Replacements in a nanobody against a HicA family toxin

The target was a bacterial HicA family toxin from a type II toxin-antitoxin system: MKSYTPKEIVEILIAHGFEPARIKGSHHVYVNRATGKRTVVPMHNKDLKKGTLHGILKQAGIDLKD

The starting binder was this nanobody, numbered sequentially like the target: EVQLVESGGGLVQAGGSLRLSCAASGFTDSRDPMGWYRQAPGKQRVVVASILRNGGTHYPDSVKGRFTISRDNAKNTVYLQMNSLKPEDTAVYYCAKMTWRGYPVILHWGQGTQVTVSS

The predicted pose of the binder on its target:
């Protein structure tokens, strides 16, 4: 389907109320304090693999339509 | 040097409408994502509307269909149209803008504008 860079996914997470929390190397943790959900984004310059993208969104509780 | 200034808050009867404005200055990219958040007394600040770089928008279920975010890039201003207001919408409303300056991403906040919805 549509591919996303790590930066694009971070912008979507912030738009859904997530905030940056912890950074461990290339792995950046985002939390939504209102819902208690958290997800981890691997930060690199390439598009995220489909499985990684799906995992990030599932943990965040985000359904991207379109 | 960056600044976000909210306006348009006030007292309104339940069922009424308000339009909030947020003027941004000092930012380098007018297309960076922006959003509206609110904080009721004793609660966490939560997102109620956001607009992405590509113009896509997001709303939580609690306001979907009642609130509309829009942006005028020429004026560096984002708006929140709030219709069918309920007492539960009473809160301080904050404008936010995201910028990238390395990691993590930085959220910039305005000072807030009070919205009070009376029954």
């Amino acid at each position: 389907m549509k591919s996303y860079t790590p930066k694009e996914i971070v912008e979507i997470l912030i738009a859904h109320g997530f905030e940056p929390a912890r950074i461990k190397g290339s792995h950046h943790v985002y939390v939504n304090r209102a819902t208690g959900k958290r997800t981890v984004v691997p930060m690199h310059n390439k598009d995220l693999k489909k499985g990684t993208l799906h995992g990030i969104l599932k943990q965040a509780g985000i359904d991207l339509k379109d | 040097e960056v600044q976000l200034v909210e306006s348009g808050g006030g007292l309104v009867q339940a069922g009424g409408s308000l339009r909030l404005s947020c003027a941004a200055s000092g930012f380098t990219d007018s297309r960076d994502p922006m959003g509206w958040y609110r904080q009721a007394p004793g609660k966490q600040r939560v997102v109620v509307a956001s607009i992405l770089r590509n113009g896509g928008t997001h709303y939580p279920d609690s306001v979907k269909g009642r609130f509309t975010i829009s942006r005028d890039n020429a004026k560096n201003t984002v708006y929140l149209q709030m219709n069918s207001l309920k007492p539960e919408d009473t809160a301080v409303y904050y404008c936010a803008k995201m910028t990238w300056r390395g990691y993590p991403v930085i959220l910039h906040w305005g000072q807030g504008t009070q919205v009070t919805v009376s029954s």

Every structure and binding outcome here was computed, and none was measured.

The first variant, H58S/Y103F, was predicted to bind the target worse than the starting design, our first incumbent. In the binder's CDR2, H58 had packed against target H16 and hydrogen-bonded to it, whereas serine hardly reached it. In CDR3, phenylalanine kept the tyrosine's contacts with target H28 and M43. That pointed toward position 58, though the two replacements were not tested separately.

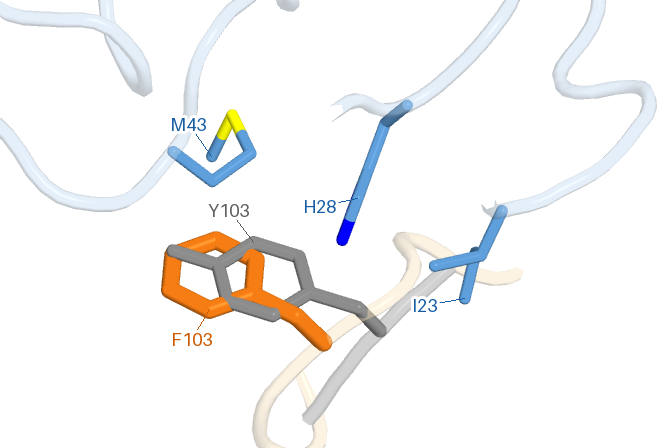
Y103F is shown near target I23, H28 and M43, with the old side chain gray, the new one orange and target residues blue. Throughout, dashed lines are the polar contacts of just the one model drawn; a bond that most other predictions lack is treated as absent in the text.

With V105D introduced in CDR3, the predicted affinity fell. Valine had rested on a nonpolar patch made of target V10, I14 and P20. Aspartate found no lasting contact, and its binder neighbors Y103 and P104 let go of target M43 and I23. The patch probably offered a charged group nothing to make up for shedding its water.

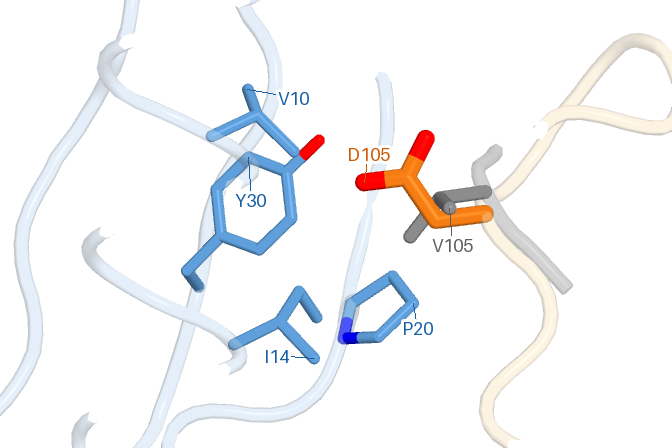
V105D is shown with target V10, I14, P20 and Y30.

When Y103D was introduced, the modelled complex was tighter. Aspartate gave up the tyrosine's packing on target H28 but stayed against M43, and the backbone of binder G102 gained a hydrogen bond to target K7. A negative charge may have suited the surroundings of that lysine, and the aromatic ring appeared dispensable. This variant became the incumbent.

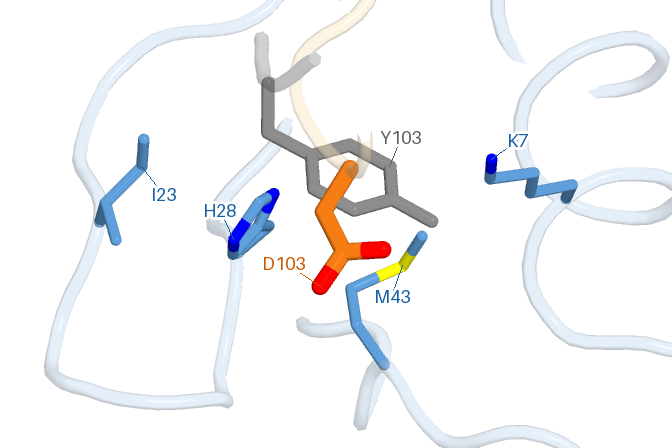
Y103D is shown with target K7, I23, H28 and M43.

For M98F, also in CDR3, the computed result was a large loss relative to the incumbent. Methionine had lain against target E11 and I14, while phenylalanine met I14 and P20. Despite some new contacts elsewhere, binder S50 lost its hold on target A15, and binder L52 left target I12. The rigid ring may have displaced CDR2 from the target helix.

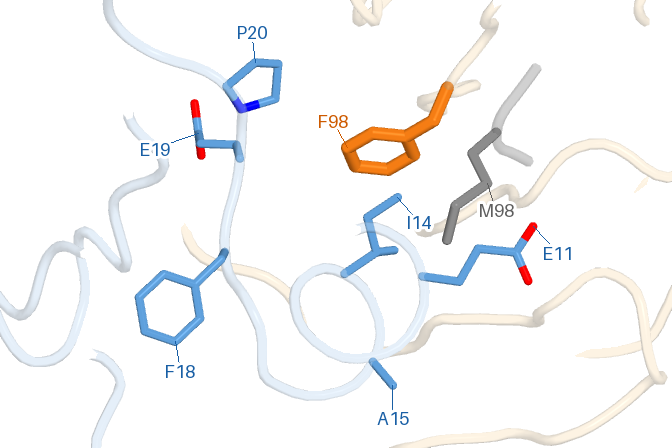
M98F is shown among target E11, I14, A15 and P20.

The next replacement was P33L in CDR1, and the predicted outcome was an improvement. Proline had touched only target E11, whereas leucine reached A15 as well. The wider coverage of the helix apparently outweighed several losses, including the salt bridge from binder R53 and the hydrogen bond from binder W100, both to target E11. The incumbent now carried P33L/Y103D.

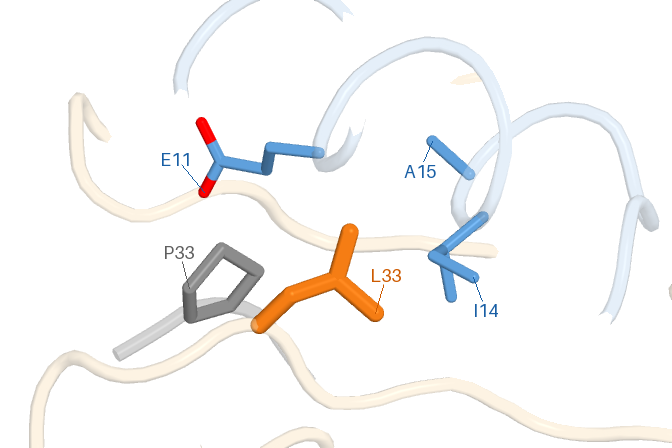
P33L is shown beside target E11, I14 and A15.

The G102R variant's modelled grip on the target was looser than before. The backbone hydrogen bond from this CDR3 glycine to target K7 disappeared, and arginine found no steady partner. Binder D103 and P104 also came away from target M43 and H28. Perhaps the loop needed glycine's flexibility, or a positive charge was unwelcome near the lysine.

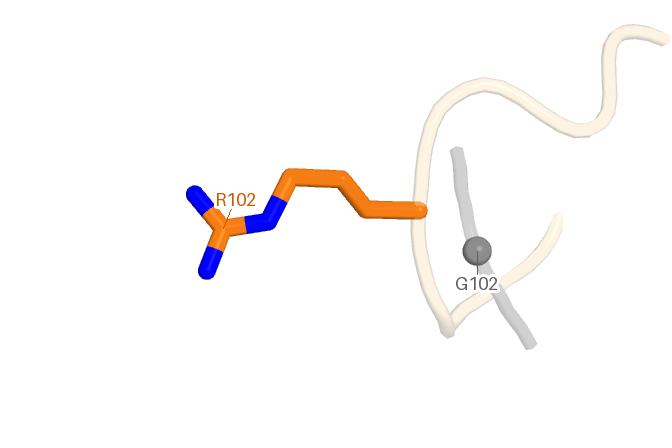
G102R is shown with no target residue close enough to draw.

The W100N variant was predicted to bind worse than the incumbent. This CDR3 tryptophan had covered target K7 and V10, and asparagine kept only K7. Further along the loop, binder G102, D103 and P104 lost their contacts with target K7, M43 and H28, respectively. New contacts from binder R45 and W109 to target E19 evidently did not compensate.

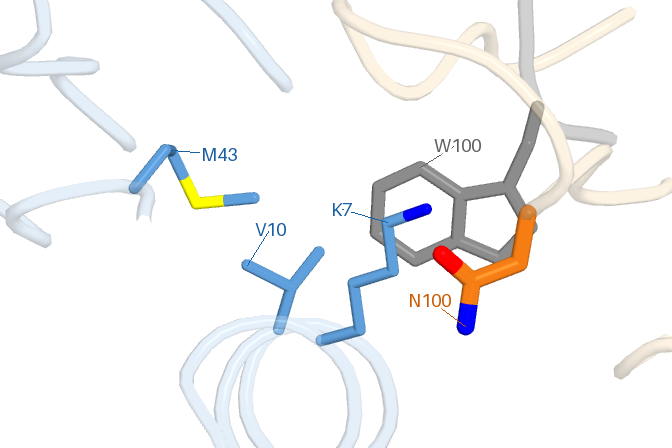
W100N is shown with target K7, V10 and M43.

With H58Y introduced, the computed affinity held roughly steady, and the incumbent stayed. Tyrosine still lay against target H16 but lacked the histidine's hydrogen bond to it. That suggested the bond could be spared as long as the packing remained.

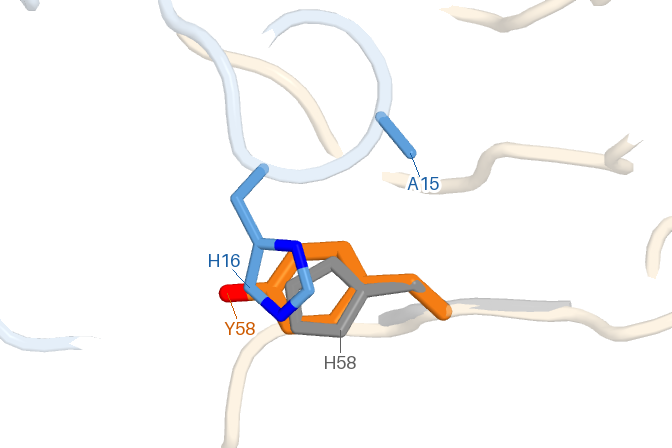
H58Y is shown beside target A15 and H16.

When W100Q was introduced, the predicted complex was weaker. Although longer than asparagine, glutamine likewise touched target K7 and missed V10, and the same contacts from binder positions 102 to 104 vanished. Together, the two amides suggested that tryptophan's broad ring both covered the helix and supported the rest of the loop.

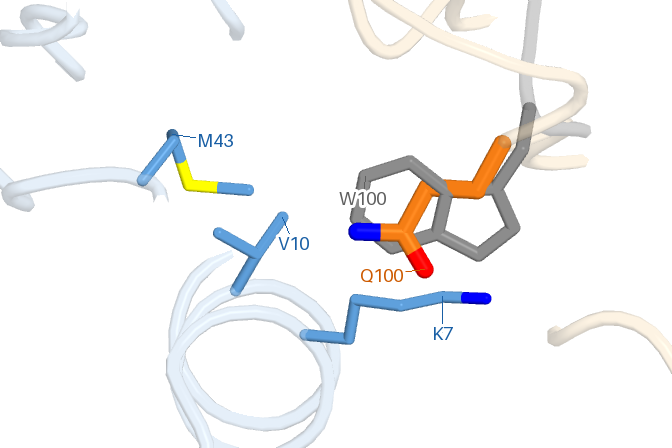
W100Q is shown with target K7, V10 and M43.

For H58T, the computed result was approximate parity with the incumbent, which was retained. Threonine kept both packing and a hydrogen bond with target H16, and also met I12, I62 and L64. The binder sat in a different pose, however, so these were not simply additions to the old interface.

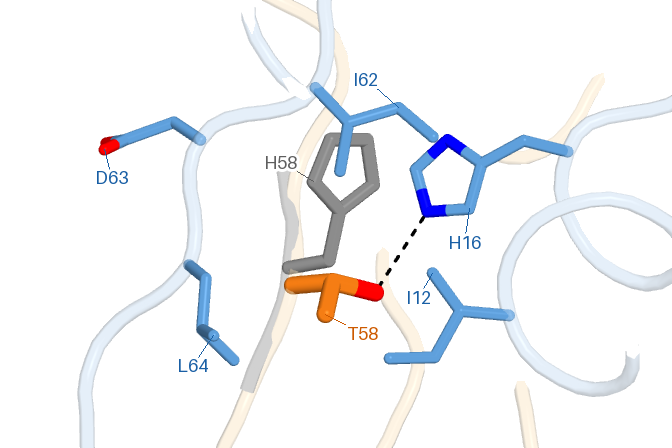
H58T is shown near target I12, H16, I62 and L64, with the old binder laid onto the new pose.

Then came L33H, and the predicted outcome was essentially no change. Histidine kept leucine's contacts with target E11 and A15, reached I14 and hydrogen-bonded to E11. Elsewhere, binder R45 and H58 gained polar contacts, while S50 lost its hydrogen bond to target A15 and L52 its packing there. Gains and losses seemed to cancel, and leucine stayed.

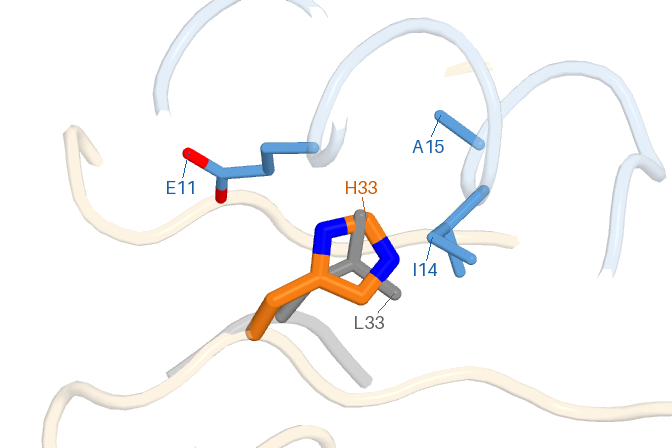
L33H is shown beside target E11, I14 and A15.

The S50L/L52N variant's predicted grip was far looser than the incumbent's. In CDR2, S50 had hydrogen-bonded to the backbone of target A15, and L52 had rested on target E11 and A15. The variant could not be placed reliably, so its contacts were unknown. Crowding at position 50 and lost nonpolar surface at 52 were both plausible causes.

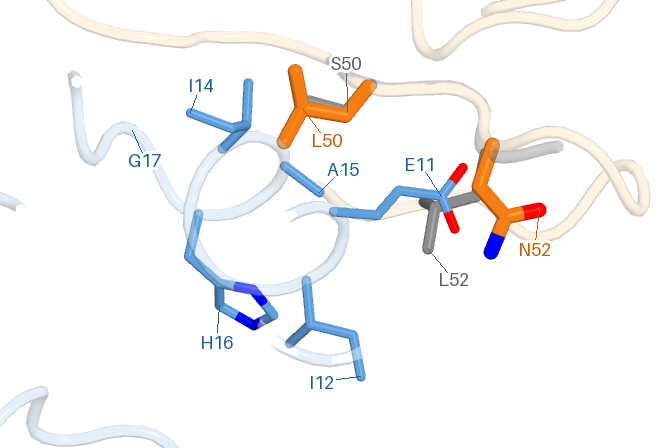
S50L/L52N is shown laid onto the earlier design's pose, near target E11, I14, A15 and H16.

The R53G/P104L variant was expected to bind worse. In CDR2, glycine lost the backbone hydrogen bond that R53 had made to target E11. In CDR3, leucine kept proline's contact with target I23 but not with H28, and binder L107 slipped off target I14. Either replacement could have been responsible.

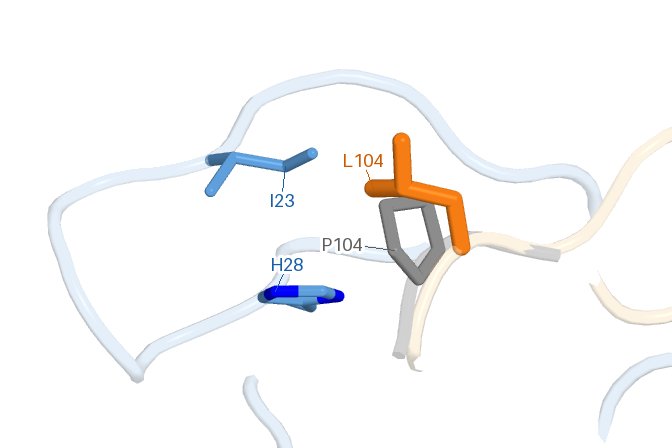
P104L is shown with target I23 and H28.

With R53S introduced alone, the modelled affinity fell. Serine preserved the backbone hydrogen bond to target E11 and even added another, but binder L33, S50 and L52 each lost an interaction with target A15. Binder D32 gained a salt bridge to target K7 while approaching the like charge of E11. The new polar contacts seemed a poor exchange for the fit around A15.

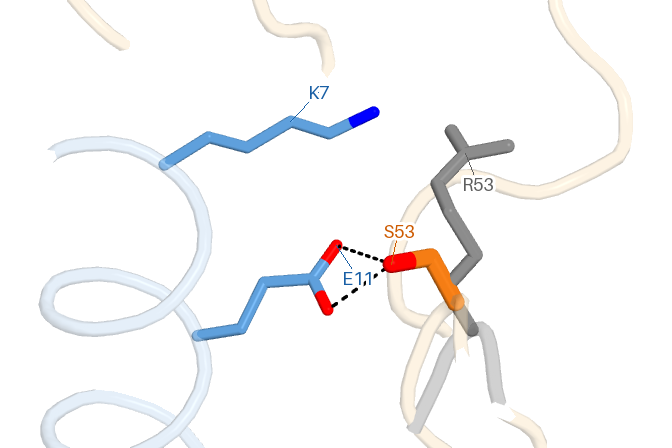
R53S is shown with target K7 and E11.

When S50R/G102S was introduced, the predicted complex was far weaker. No trustworthy pose emerged to show what became of the hydrogen bonds to target A15 and K7. Both variants that enlarged binder S50 had now fared very badly, suggesting limited room there, although each carried a second replacement that could have contributed.

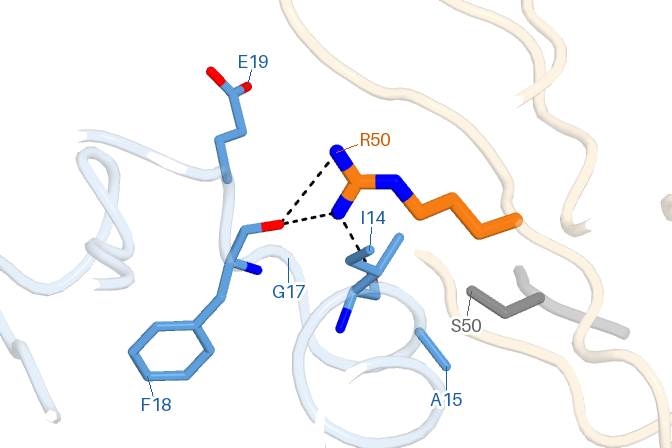
S50R is shown among target I14, A15, G17 and E19.

For H58L/P104I, the computed result was a gain over the incumbent. L58 gave up the hydrogen bond to target H16 but packed on both A15 and H16, while I104 kept target I23 and released H28. Binder D103 gained a salt bridge to target K7 and a backbone hydrogen bond to H28, though binder V105 and L107 left target V10 and I14. Better helix packing or a resettled CDR3 could have explained the gain, and both replacements were carried forward.

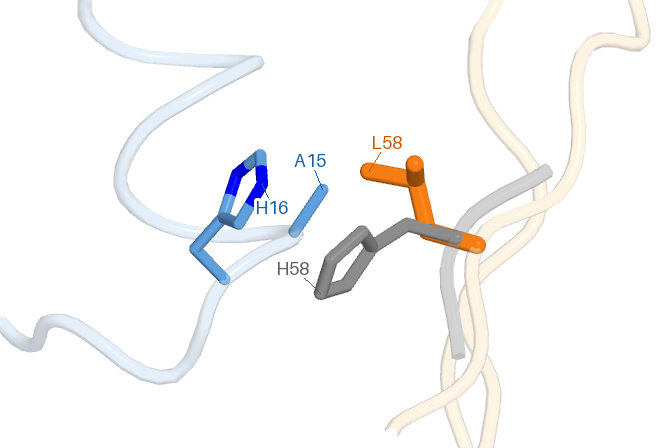
H58L is shown beside target A15 and H16.

The binder next received V105A, and predicted binding was about unchanged. Valine had packed on target I14, P20 and Y30, which alanine merely grazed. Binder L33 and L107 picked up contacts with target I14, perhaps making up the difference. Valine stayed, but this position seemed to tolerate a smaller side chain better than it had tolerated a charge.

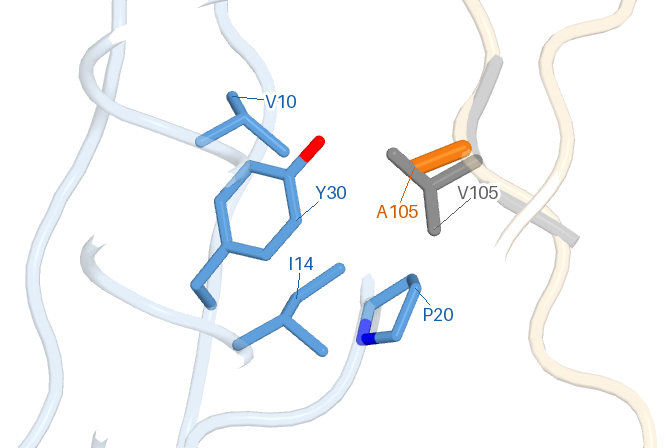
V105A is shown with target V10, I14, P20 and Y30.

The I104V variant's modelled grip was neither clearly tighter nor looser than before. Valine, one carbon smaller and similarly branched, rested on target I23 as isoleucine had. The extra carbon apparently mattered little, and the incumbent was kept.

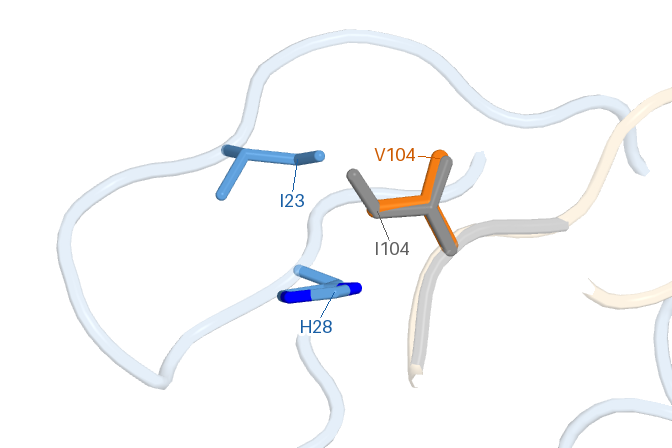
I104V is shown with target I23 and H28.

The L33K/V105F variant was predicted to bind far worse. Both new side chains kept their predecessors' partners, with lysine adding target I14 and phenylalanine adding V10. Yet the binder's framework residue V47 left target G17, and S50 and L52 lost their hydrogen bond and packing, respectively, with target A15. Added bulk, a partly buried charge or both may have pried that side of the interface apart.

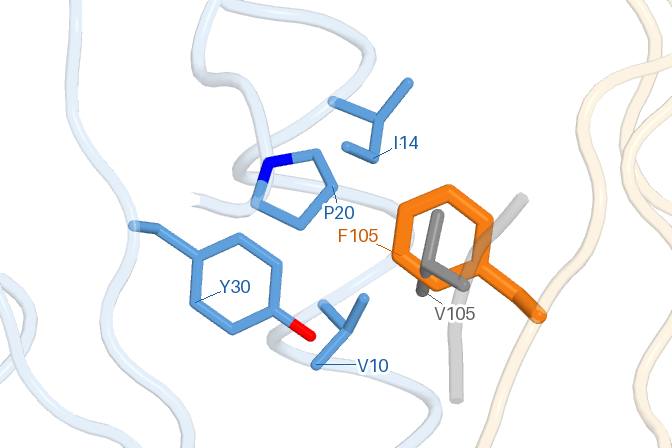
V105F is shown with target V10, I14, P20 and Y30.

The best design overall was therefore P33L/H58L/Y103D/P104I, which had a confidently modelled interface and was predicted to bind far better than the start: EVQLVESGGGLVQAGGSLRLSCAASGFTDSRDLMGWYRQAPGKQRVVVASILRNGGTLYPDSVKGRFTISRDNAKNTVYLQMNSLKPEDTAVYYCAKMTWRGDIVILHWGQGTQVTVSS

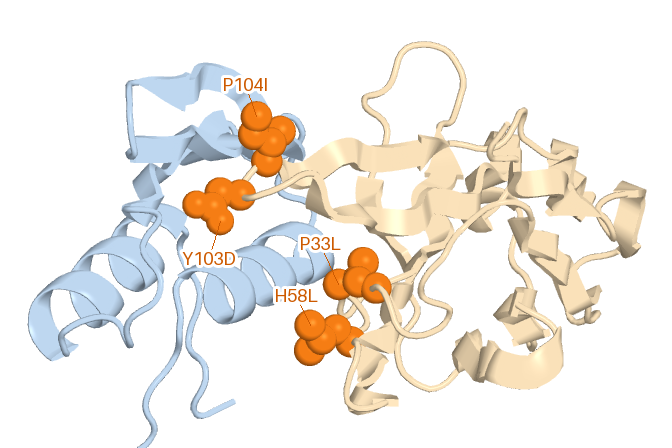
The whole final complex is shown with the target pale blue, the binder pale orange and the side chains that differ from the start as orange spheres.

So what did this target want from a binder? The predictions favored close, largely nonpolar coverage of the target helix from K7 to H16. That meant leucine or histidine at binder position 33, flexible methionine over phenylalanine at 98, and tryptophan over an amide at 100. Leucine served at 58, where a hydrogen bond appeared optional. In CDR2, the favored arrangement kept a small serine at 50 bonded to the backbone of target A15, with L52 and R53 alongside, while the binder's framework Y37 bonded to the backbone of target I14.

In the rest of CDR3, the predictions favored glycine at 102 and aspartate at 103 to engage target K7, a branched nonpolar residue at 104 against target I23, and a modest nonpolar one at 105 facing target I14 and P20. They argued against aspartate at 105, arginine at 102 and a shortened side chain at 53. Less certainly, because the evidence came from paired replacements, they also disfavored bulk at 50 and lysine at 33 combined with phenylalanine at 105. Extra contacts brought no predicted benefit when they came at the expense of the fit around target A15.